A tryptophan stands out on the surface of this peptidyl-prolyl cis-trans isomerase, beside a hydrophobic pocket rimmed by polar and charged residues. Facing it is a helical minibinder of 67 residues. None of these binders has been made or assayed, and both structures and outcomes are computed.

The target sequence is: MRTGQFFVFLFSLLAVFTSVDAKKKKVDKTVTSRVYFDIEIDGKPEGRIEFDLYGKQVPKTAENFRALCTGEKGVGQSGKPLWYKGSSFHRVIPGFMCQGGDFTMGNGMGGESIYGEKFPDENFGLKHSKPYLLSMANSGPDSNGSQFFITVDKTPWLNGRHVVFGRVSKGIDVVKKIEAVGSQSGTTSKKVVIADSGELPLEKEEGATTEKEQEL

The starting binder is: SEEAIVEMVEGMNPEQVVELLNELMMFRGFDRNESEKLNAEDFDDEEIEIMRKFAIKQLIRMYRAAQ

Predicted complex (target, then binder):
């Protein structure tokens, strides 16, 4: 009897831990860095896209994107700069997503992370629940490099398969210009280039407070 | 016609919707290996409807591009 009560108690504790673990899967959308792309289409400046990166939820994934925007890590293992500047959006499918970040081959076969060629899926806490999210492109489990996509619709079938790590905070009109030169095959009718990329200061303390209040 | 596309996809069961999604993703988009193919069992009714609406929009875009 007392041994059976002990096992019931242990199973009850396990159930409590499982419940607490499920609750702890609540996502943290704290923005830890802001970055930008200046976009050219067929050599014509079209404007800036600004991104918020969720470095509390996905610190490794967000840091990779941030550092690839600044180019601060220098030359990678491929012999190419670890830098989005000068790279293109090589696959754009209207109504779905805009993909880029292959600065080694420019065609979807390349790219490289700041950690080496590839790094693991950090977590899938953030979902493809709305348009204009940043998510990692990959070639299967644990194959993140530098390629990313910007959604232009809800894509829940990508949940659990691609790591969401940020959002477009400004320049949706520029994303729409990129989308407009895509095709159902993904080929672009005009060359879409990240003419410059870098990091922006986080909003001022007042601005950050205002953004938090708007969410409420 | 666009109406025929809508009617066709609205008549699909979940397995057919997911298979259409698999074909759309493989069509010059996100190529996935066999183990990465979408299965209808993995999605609830709401997700299936999001996929249905997405597929309709994609097919209409393809139809208009062919005009």
């Amino acid at each position: 009897m007392r041994t059976g009560q002990f096992f019931v108690f242990l199973f009850s504790l396990l159930a409590v831990f499982t419940s607490v673990d499920a609750k702890k899967k609540k996502v943290d959308k704290t923005v830890t860095s802001r970055v930008y792309f200046d976009i050219e289409i067929d050599g014509k400046p079209e404007g800036r896209i600004e991104f918020d990166l969720y470095g509390k939820q996905v610190p490794k994934t967000a840091e990779n994107f941030r550092a690839l925007c600044t180019g601060e890590k220098g030359v990678g293992q491929s012999g190419k700069p670890l830098w989005y500047k000068g790279s293109s959006f090589h696959r754009v499918i209207p109504g779905f997503m805009c993909q880029g970040g292959d600065f080694t081959m420019g065609n979807g076969m390349g790219g490289e992370s700041i950690y080496g060629e590839k790094f693991p899926d950090e977590n899938f806490g953030l979902k493809h629940s709305k348009p204009y999210l940043l998510s990692m492109a990959n070639s299967g489990p644990d194959s993140n490099g530098s390629q990313f996509f910007i959604t232009v619709d809800k894509t829940p079938w990508l949940n659990g398969r691609h790591v969401v790590f940020g959002r477009v905070s400004k320049g949706i009109d520029v994303v729409k210009k990129i989308e407009a030169v895509g095709s159902q095959s993904g080929t672009t009718s005009k060359k879409v280039v990240i003419a410059d990329s870098g990091e922006l200061p986080l909003e001022k303390e007042e601005g950050a407070t205002t953004e938090k209040e708007q969410e409420l | 016609s666009e109406e025929a596309i809508v009617e066709m996809v609205e008549g699909m069961n979940p397995e057919q919707v997911v298979e259409l999604l698999n074909e759309l993703m493989m069509f010059r988009g996100f190529d996935r290996n066999e183990s990465e193919k979408l299965n209808a069992e993995d999605f609830d009714d709401e997700e299936i409807e999001i996929m249905r609406k997405f597929a309709i929009k994609q097919l209409i875009r393809m139809y208009r591009a062919a005009q």

At the start, the binder's Leu21, Leu38, Phe43, Met51 and Phe54 gather around the target's Trp157, while its Met25, Phe30 and Phe54 meet the target's Phe96. Each mutant is compared with the parent, meaning the best design so far.

Would valine in place of Arg61 make the binder better? Probably not; it looks worse. Arg61, in the binder's third helix, lies against the target's Pro94, whereas valine only grazes the target's Gln184. The short, branched side chain seems unable to reach the proline, so arginine stays.

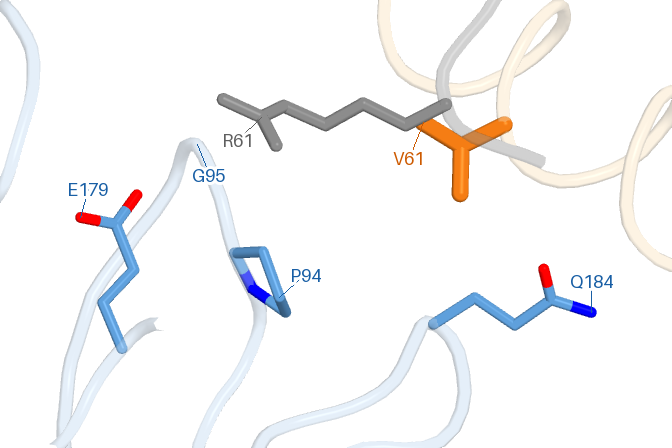
Valine (orange) in place of Arg61 (gray), with the target's Pro94, Gly95, Glu179 and Gln184 in blue. In every panel, a dashed line is a polar contact in that particular model; only those that persist from model to model count as bonds in the text.

With isoleucine in place of Leu21, valine in place of Phe27 and lysine in place of Arg28, how does the binder compare with the parent? It is predicted to bind better. All three sit in the second helix. Ile21 keeps the contact with the target's Trp157, and Val27 gives up a faint touch on its Gln184. Where arginine only brushes the target, Lys28 rests on Ile93 and hydrogen-bonds to Gln184. That firmer seating may help, but no edit can be credited alone. All three carry forward.

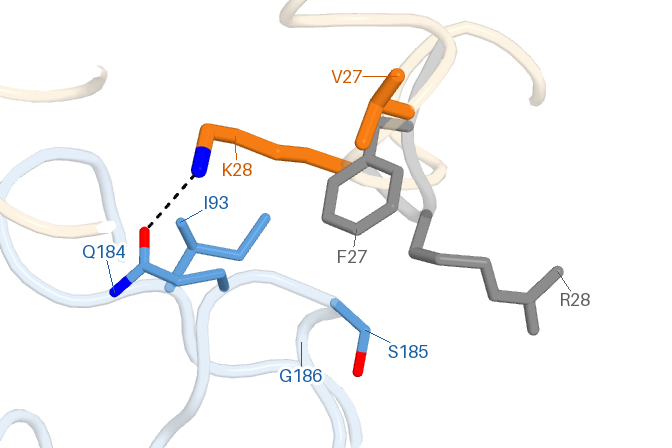
Lysine in place of Arg28 and valine in place of Phe27, near the target's Ile93, Gln184 and Ser185.

Can aspartate in place of Glu34 be regarded as beneficial? No, it is predicted to be detrimental. Neither acid makes lasting contact with the target from this loop position, so the contacts leave the loss unexplained.

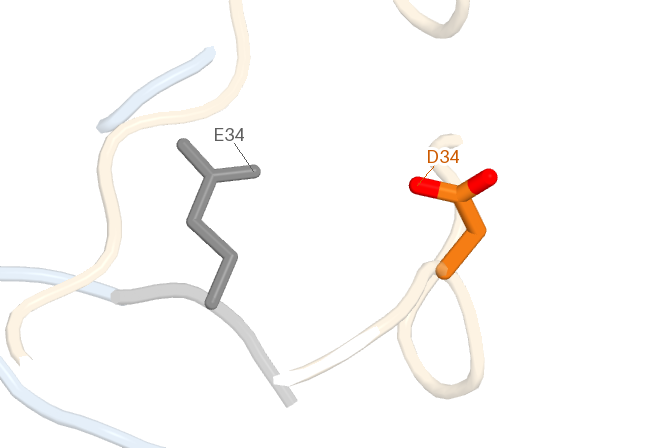
Aspartate in place of Glu34, with the parent laid onto the new pose and no target residue close enough to draw.

Is the mutant with valine in place of Met25 a poorer binder than the parent? Yes, it is modelled as poorer. Both residues reach the target's Phe96 and Trp157 from the second helix, but the binder shifts. Despite new hydrogen bonds to the target's Gln184, it loses the Lys28 contacts and a bond from its Gly29 backbone to the target's Arg91. Methionine's length may set a better spacing.

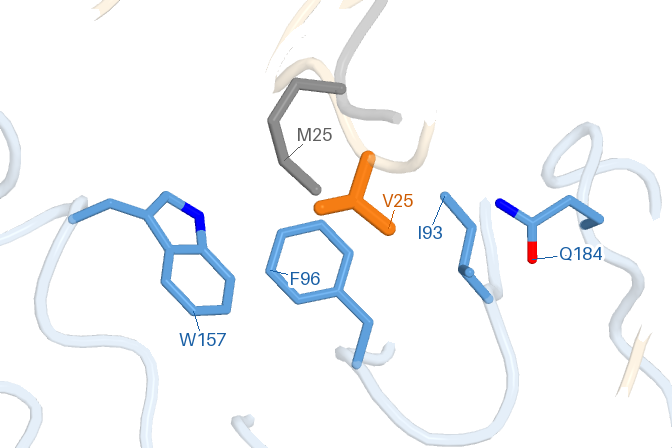
Valine in place of Met25, near the target's Ile93, Phe96, Trp157 and Gln184.

What is the expected outcome of tyrosine in place of Ile50? Probably greatly diminished binding. Tyrosine keeps this third-helix position against the target's Lys154 and Pro156 and adds a hydrogen bond to Asp153. Yet the binder moves, again losing the contacts made by its Lys28 and Gly29. The bulky ring appears to fit only at the expense of interactions elsewhere.

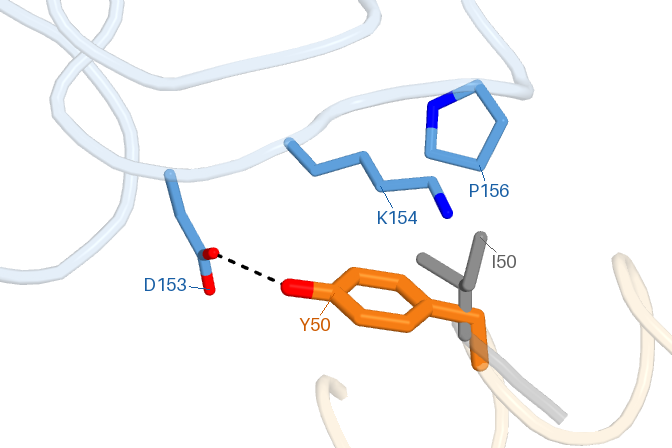
Tyrosine in place of Ile50, near the target's Asp153, Lys154 and Pro156.

Could tyrosine in place of Lys28 cost the binder some of its grip? No, the predicted grip tightens. Tyrosine preserves lysine's contact with the target's Ile93 and its hydrogen bond to Gln184, and adds packing against Phe96 and Gln184. A broad ring plausibly covers this largely nonpolar patch better than a slender, charged chain. The binder's Asp31 also gains a hydrogen bond to the target's His162. This mutant becomes the parent.

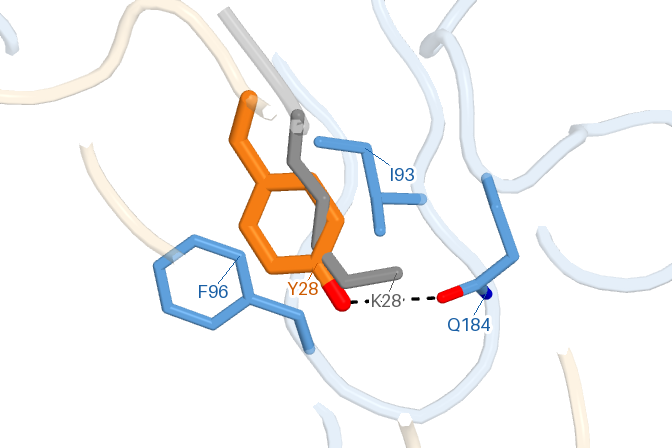
Tyrosine in place of Lys28, near the target's Ile93, Phe96 and Gln184.

Would glutamate in place of Gln16 make the binder better? Probably not; it looks unchanged. The binder settles somewhat differently, but this second-helix position has no stable partner on the target with either side chain. Glutamine is retained.

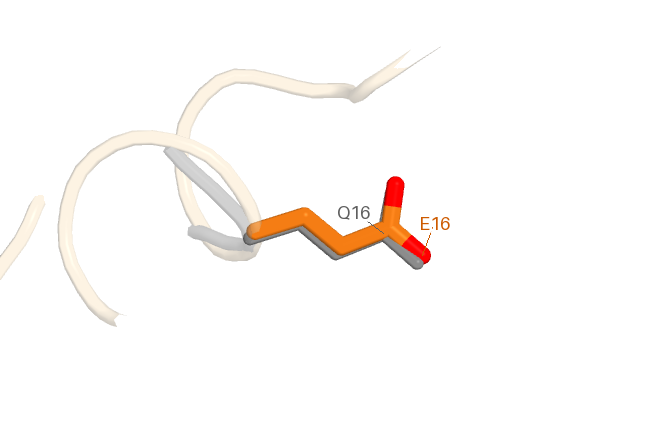
Glutamate in place of Gln16, with no target residue close enough to draw.

With lysine in place of Leu38, how does the binder compare with the parent? It is predicted to bind comparably. Leucine, in the binder's loop, leans on the target's Trp157 and Arg161. Lysine leaves Trp157 and brings its positive charge close to Arg161, but hydrogen-bonds to the backbone of the target's Asn159. Gain and cost may cancel, and leucine stays.

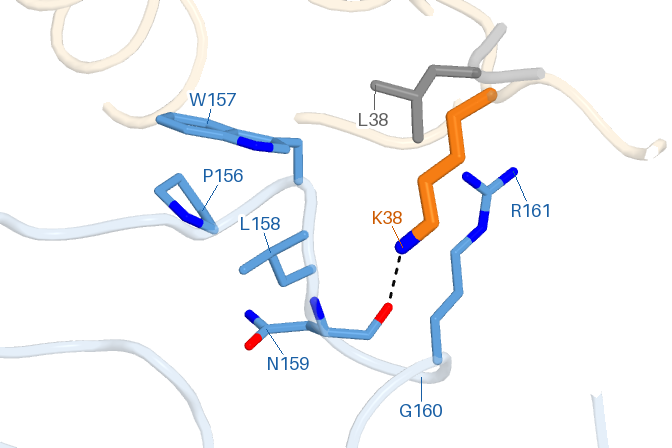
Lysine in place of Leu38, near the target's Trp157, Asn159 and Arg161.

Can phenylalanine in place of Tyr28, isoleucine in place of Glu36 and phenylalanine in place of Met51 be regarded as beneficial? No, together they are computed to be detrimental. Phe28 keeps the ring's packing but lacks the hydrogen bond to the target's Gln184. In the loop, Ile36 trades a backbone hydrogen bond to the target's Arg161 for packing. In the third helix, Phe51 touches the target's Pro156 as well as Trp157, while the binder's Glu47 and Phe43 lose hold of those residues. Lost bonds or crowding could be responsible; the edits cannot be separated.

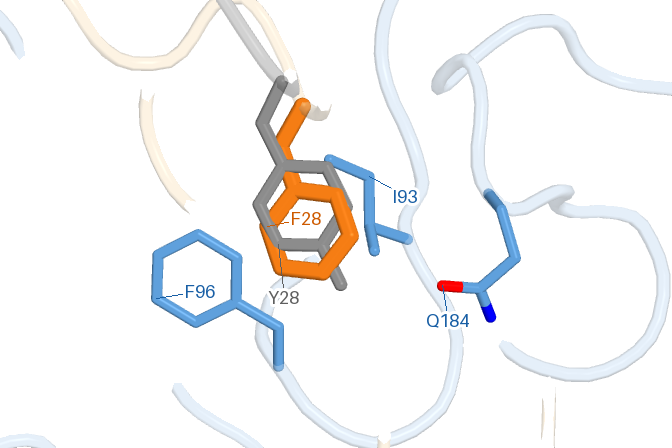
Phenylalanine in place of Tyr28, near the target's Ile93, Phe96 and Gln184.

Is the mutant with methionine in place of Leu38 a poorer binder than the parent? No, it is modelled as equivalent. Methionine, similarly hydrophobic, covers the target's Trp157 and Arg161 as leucine does. The binder's Asp31 parts from the target's His162 at no apparent cost. The parent stands.

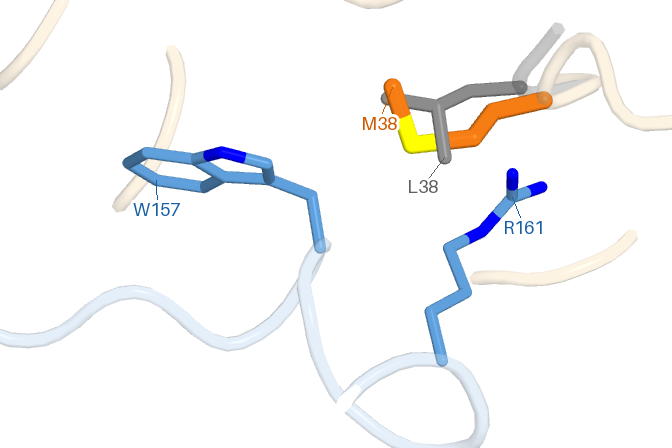
Methionine in place of Leu38, near the target's Trp157 and Arg161.

What is the expected outcome of isoleucine in place of Asp31? Probably improved binding. This loop position surrenders its hydrogen bond to the target's His162, and isoleucine merely skims Arg161. The binder's Arg32 gains contact with the target's Ser139, while its Gly29 loses the bond to the target's Arg91. These contacts do not readily explain the gain, though removing a charge from the pocket's rim may lower the cost of shedding water. Ile31 carries forward.

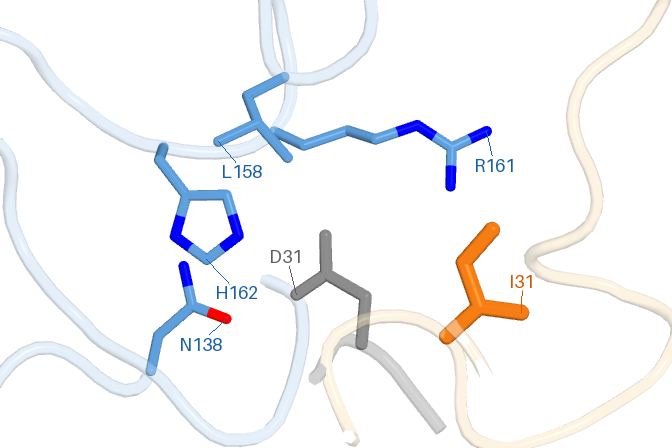
Isoleucine in place of Asp31, near the target's Asn138, Leu158, Arg161 and His162.

Could arginine in place of Glu36 cost the binder some of its grip? No, the predicted grip stays as before. The hydrogen bond to the target's Arg161 comes from the binder's backbone and survives the charge reversal. New packing against the target's Pro141 may offset repulsion from Arg161. Glutamate remains.

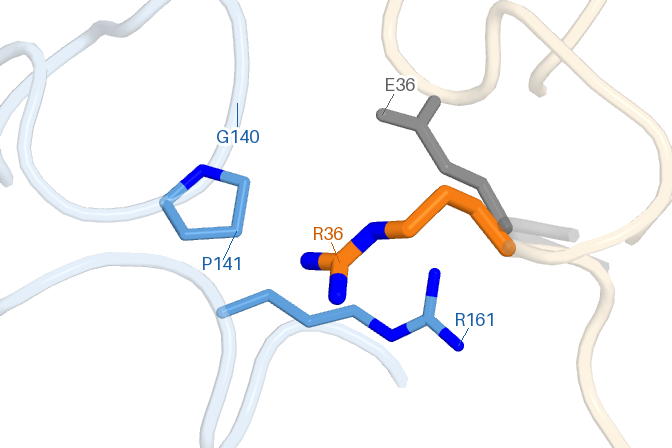
Arginine in place of Glu36, near the target's Gly140, Pro141 and Arg161.

Would tyrosine in place of Val27, lysine in place of Ser35 and serine in place of Asp44 make the binder better? Probably not; it looks unchanged. Val27 glances off the target's Arg91, whereas tyrosine reaches its Ser185. The two loop positions hold no lasting contact before or after. None of the edits is kept.

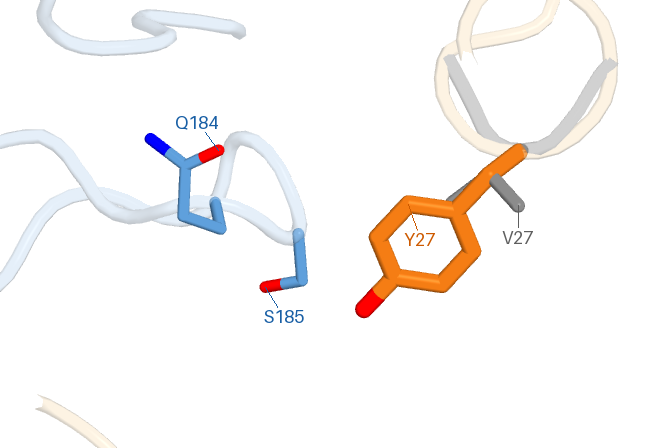
Tyrosine in place of Val27, near the target's Gln184 and Ser185.

With phenylalanine in place of Leu38, how does the binder compare with the parent? It is expected to bind comparably. Leucine in this parent rests on the target's Trp157, and the ring extends to Arg161 too. The extra coverage seems to add little at this tolerant position, so leucine stays.

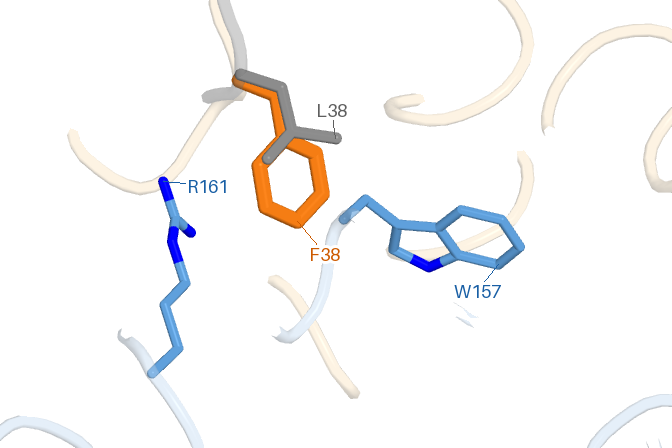
Phenylalanine in place of Leu38, near the target's Trp157 and Arg161.

Can methionine in place of both Tyr28 and Phe30, with glutamine in place of Glu36, be regarded as beneficial? No, the combination is predicted to be detrimental. Like tyrosine in this parent, Met28 meets the target's Ile93 and Phe96 and bonds through its backbone to Arg91. Met30, in the loop, keeps the target's Phe96 and Leu158 but loses Met97, Phe149 and His162. Gln36 preserves its backbone bond, while the binder's Arg32 leaves the target's Ser139. Two rings disappear at once, and no single edit can take the blame.

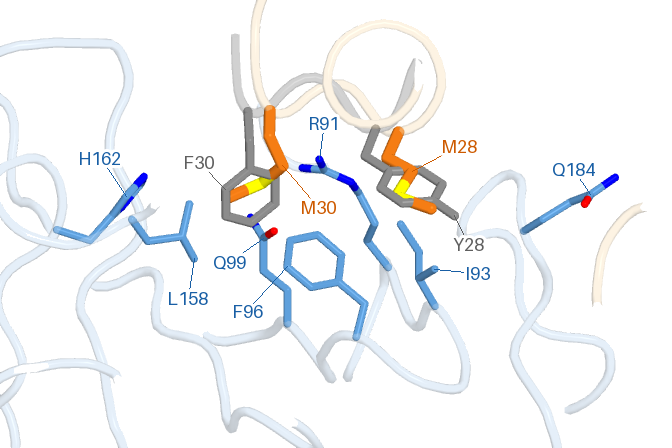
Methionine in place of Phe30 and Tyr28, near the target's Arg91, Ile93, Phe96, Leu158 and His162.

Is the mutant with aspartate in place of Glu36 a poorer binder than the parent? No, it is computed to be equivalent. The shorter acid keeps the backbone hydrogen bond to the target's Arg161, which apparently needs no particular side-chain length. The parent is kept.

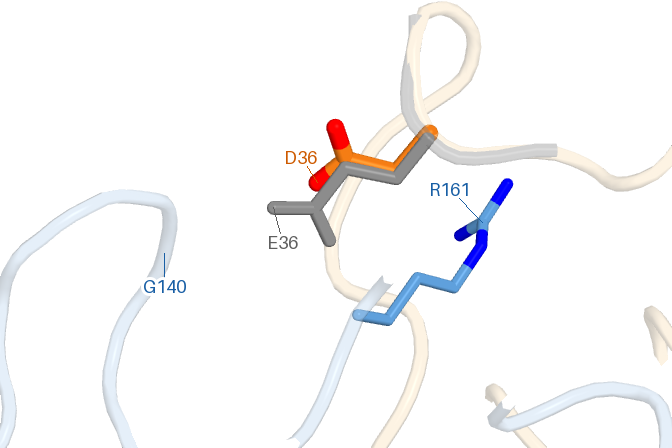
Aspartate in place of Glu36, near the target's Gly140 and Arg161.

What is the expected outcome of tryptophan in place of Phe54? Probably unchanged binding. Either ring reaches from the third helix to the target's Phe96 and Trp157. Tryptophan also touches the target's Asp153 and hydrogen-bonds to its Gly95 backbone, but phenylalanine seems to supply the useful packing already, and it stays.

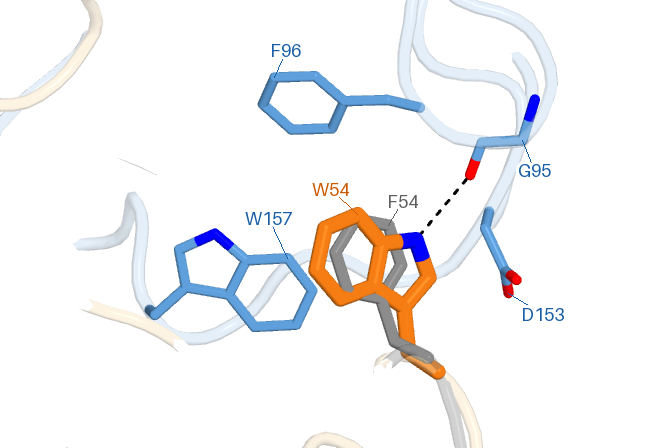
Tryptophan in place of Phe54, near the target's Gly95, Phe96, Asp153 and Trp157.

Could alanine in place of Phe30 cost the binder some of its grip? No, the modelled grip stays about the same. Phenylalanine fills the target's pocket of Phe96, Met97, Phe149, Leu158 and His162, whereas alanine hardly reaches Arg91. The binder's Phe54 gains contact with the target's Asp153, but the contacts do not explain why so much packing is dispensable. The edit is not adopted.

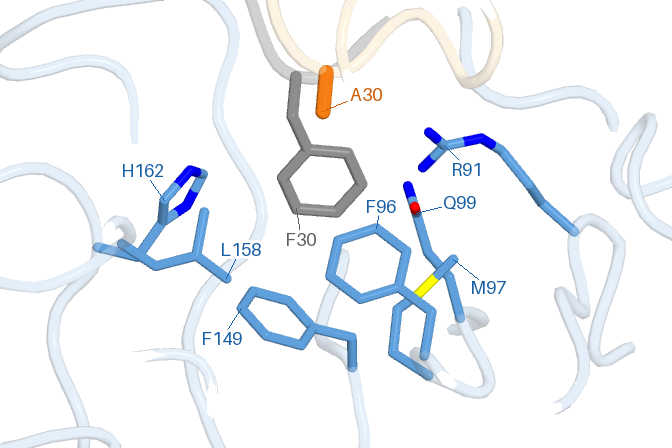
Alanine in place of Phe30, near the target's Arg91, Phe96, Met97, Phe149, Leu158 and His162.

The best design overall carries isoleucine in place of Leu21, valine in place of Phe27, tyrosine in place of Arg28 and isoleucine in place of Asp31. It is predicted to bind far better than the start, with a confidently modelled interface.

Its sequence is: SEEAIVEMVEGMNPEQVVELINELMMVYGFIRNESEKLNAEDFDDEEIEIMRKFAIKQLIRMYRAAQ

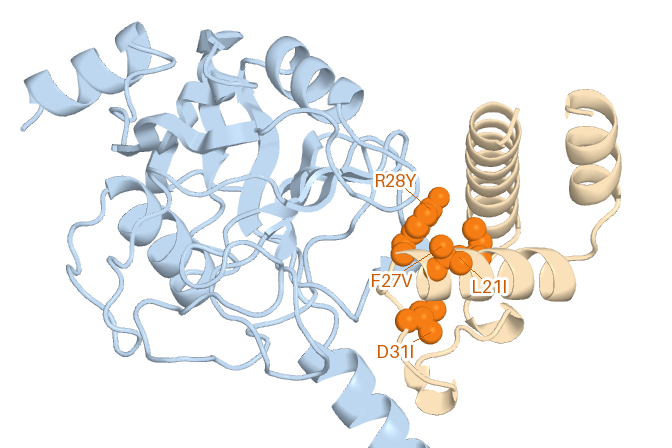
The whole final complex, with the target pale blue, the binder pale orange and the side chains that differ from the start as orange spheres.

The predictions favor a binder that covers the target's Trp157 and Phe96 with hydrophobic side chains, here Ile21, Met25, Leu38, Phe43, Met51 and Phe54. They prefer tyrosine at binder position 28, over the target's Ile93 and Phe96, and isoleucine rather than aspartate at 31. Along the third helix, Ile50 sits against the target's Lys154 and Pro156, and the long Arg61 reaches its Pro94. The binder's Lys57 forms a salt bridge with the target's Asp153, although no mutant tests its worth.

There is latitude at binder position 38, at 54 for either phenylalanine or tryptophan, and at 36 for either charge with the backbone bond intact. Even the pocket-filling Phe30 can give way to alanine. The predictions argue against valine at 25 or 61, aspartate at 34, the combined edits that remove Tyr28 and, most strongly, a bulky tyrosine at 50, whose added hydrogen bond comes with a shift of the binder and lost contacts elsewhere.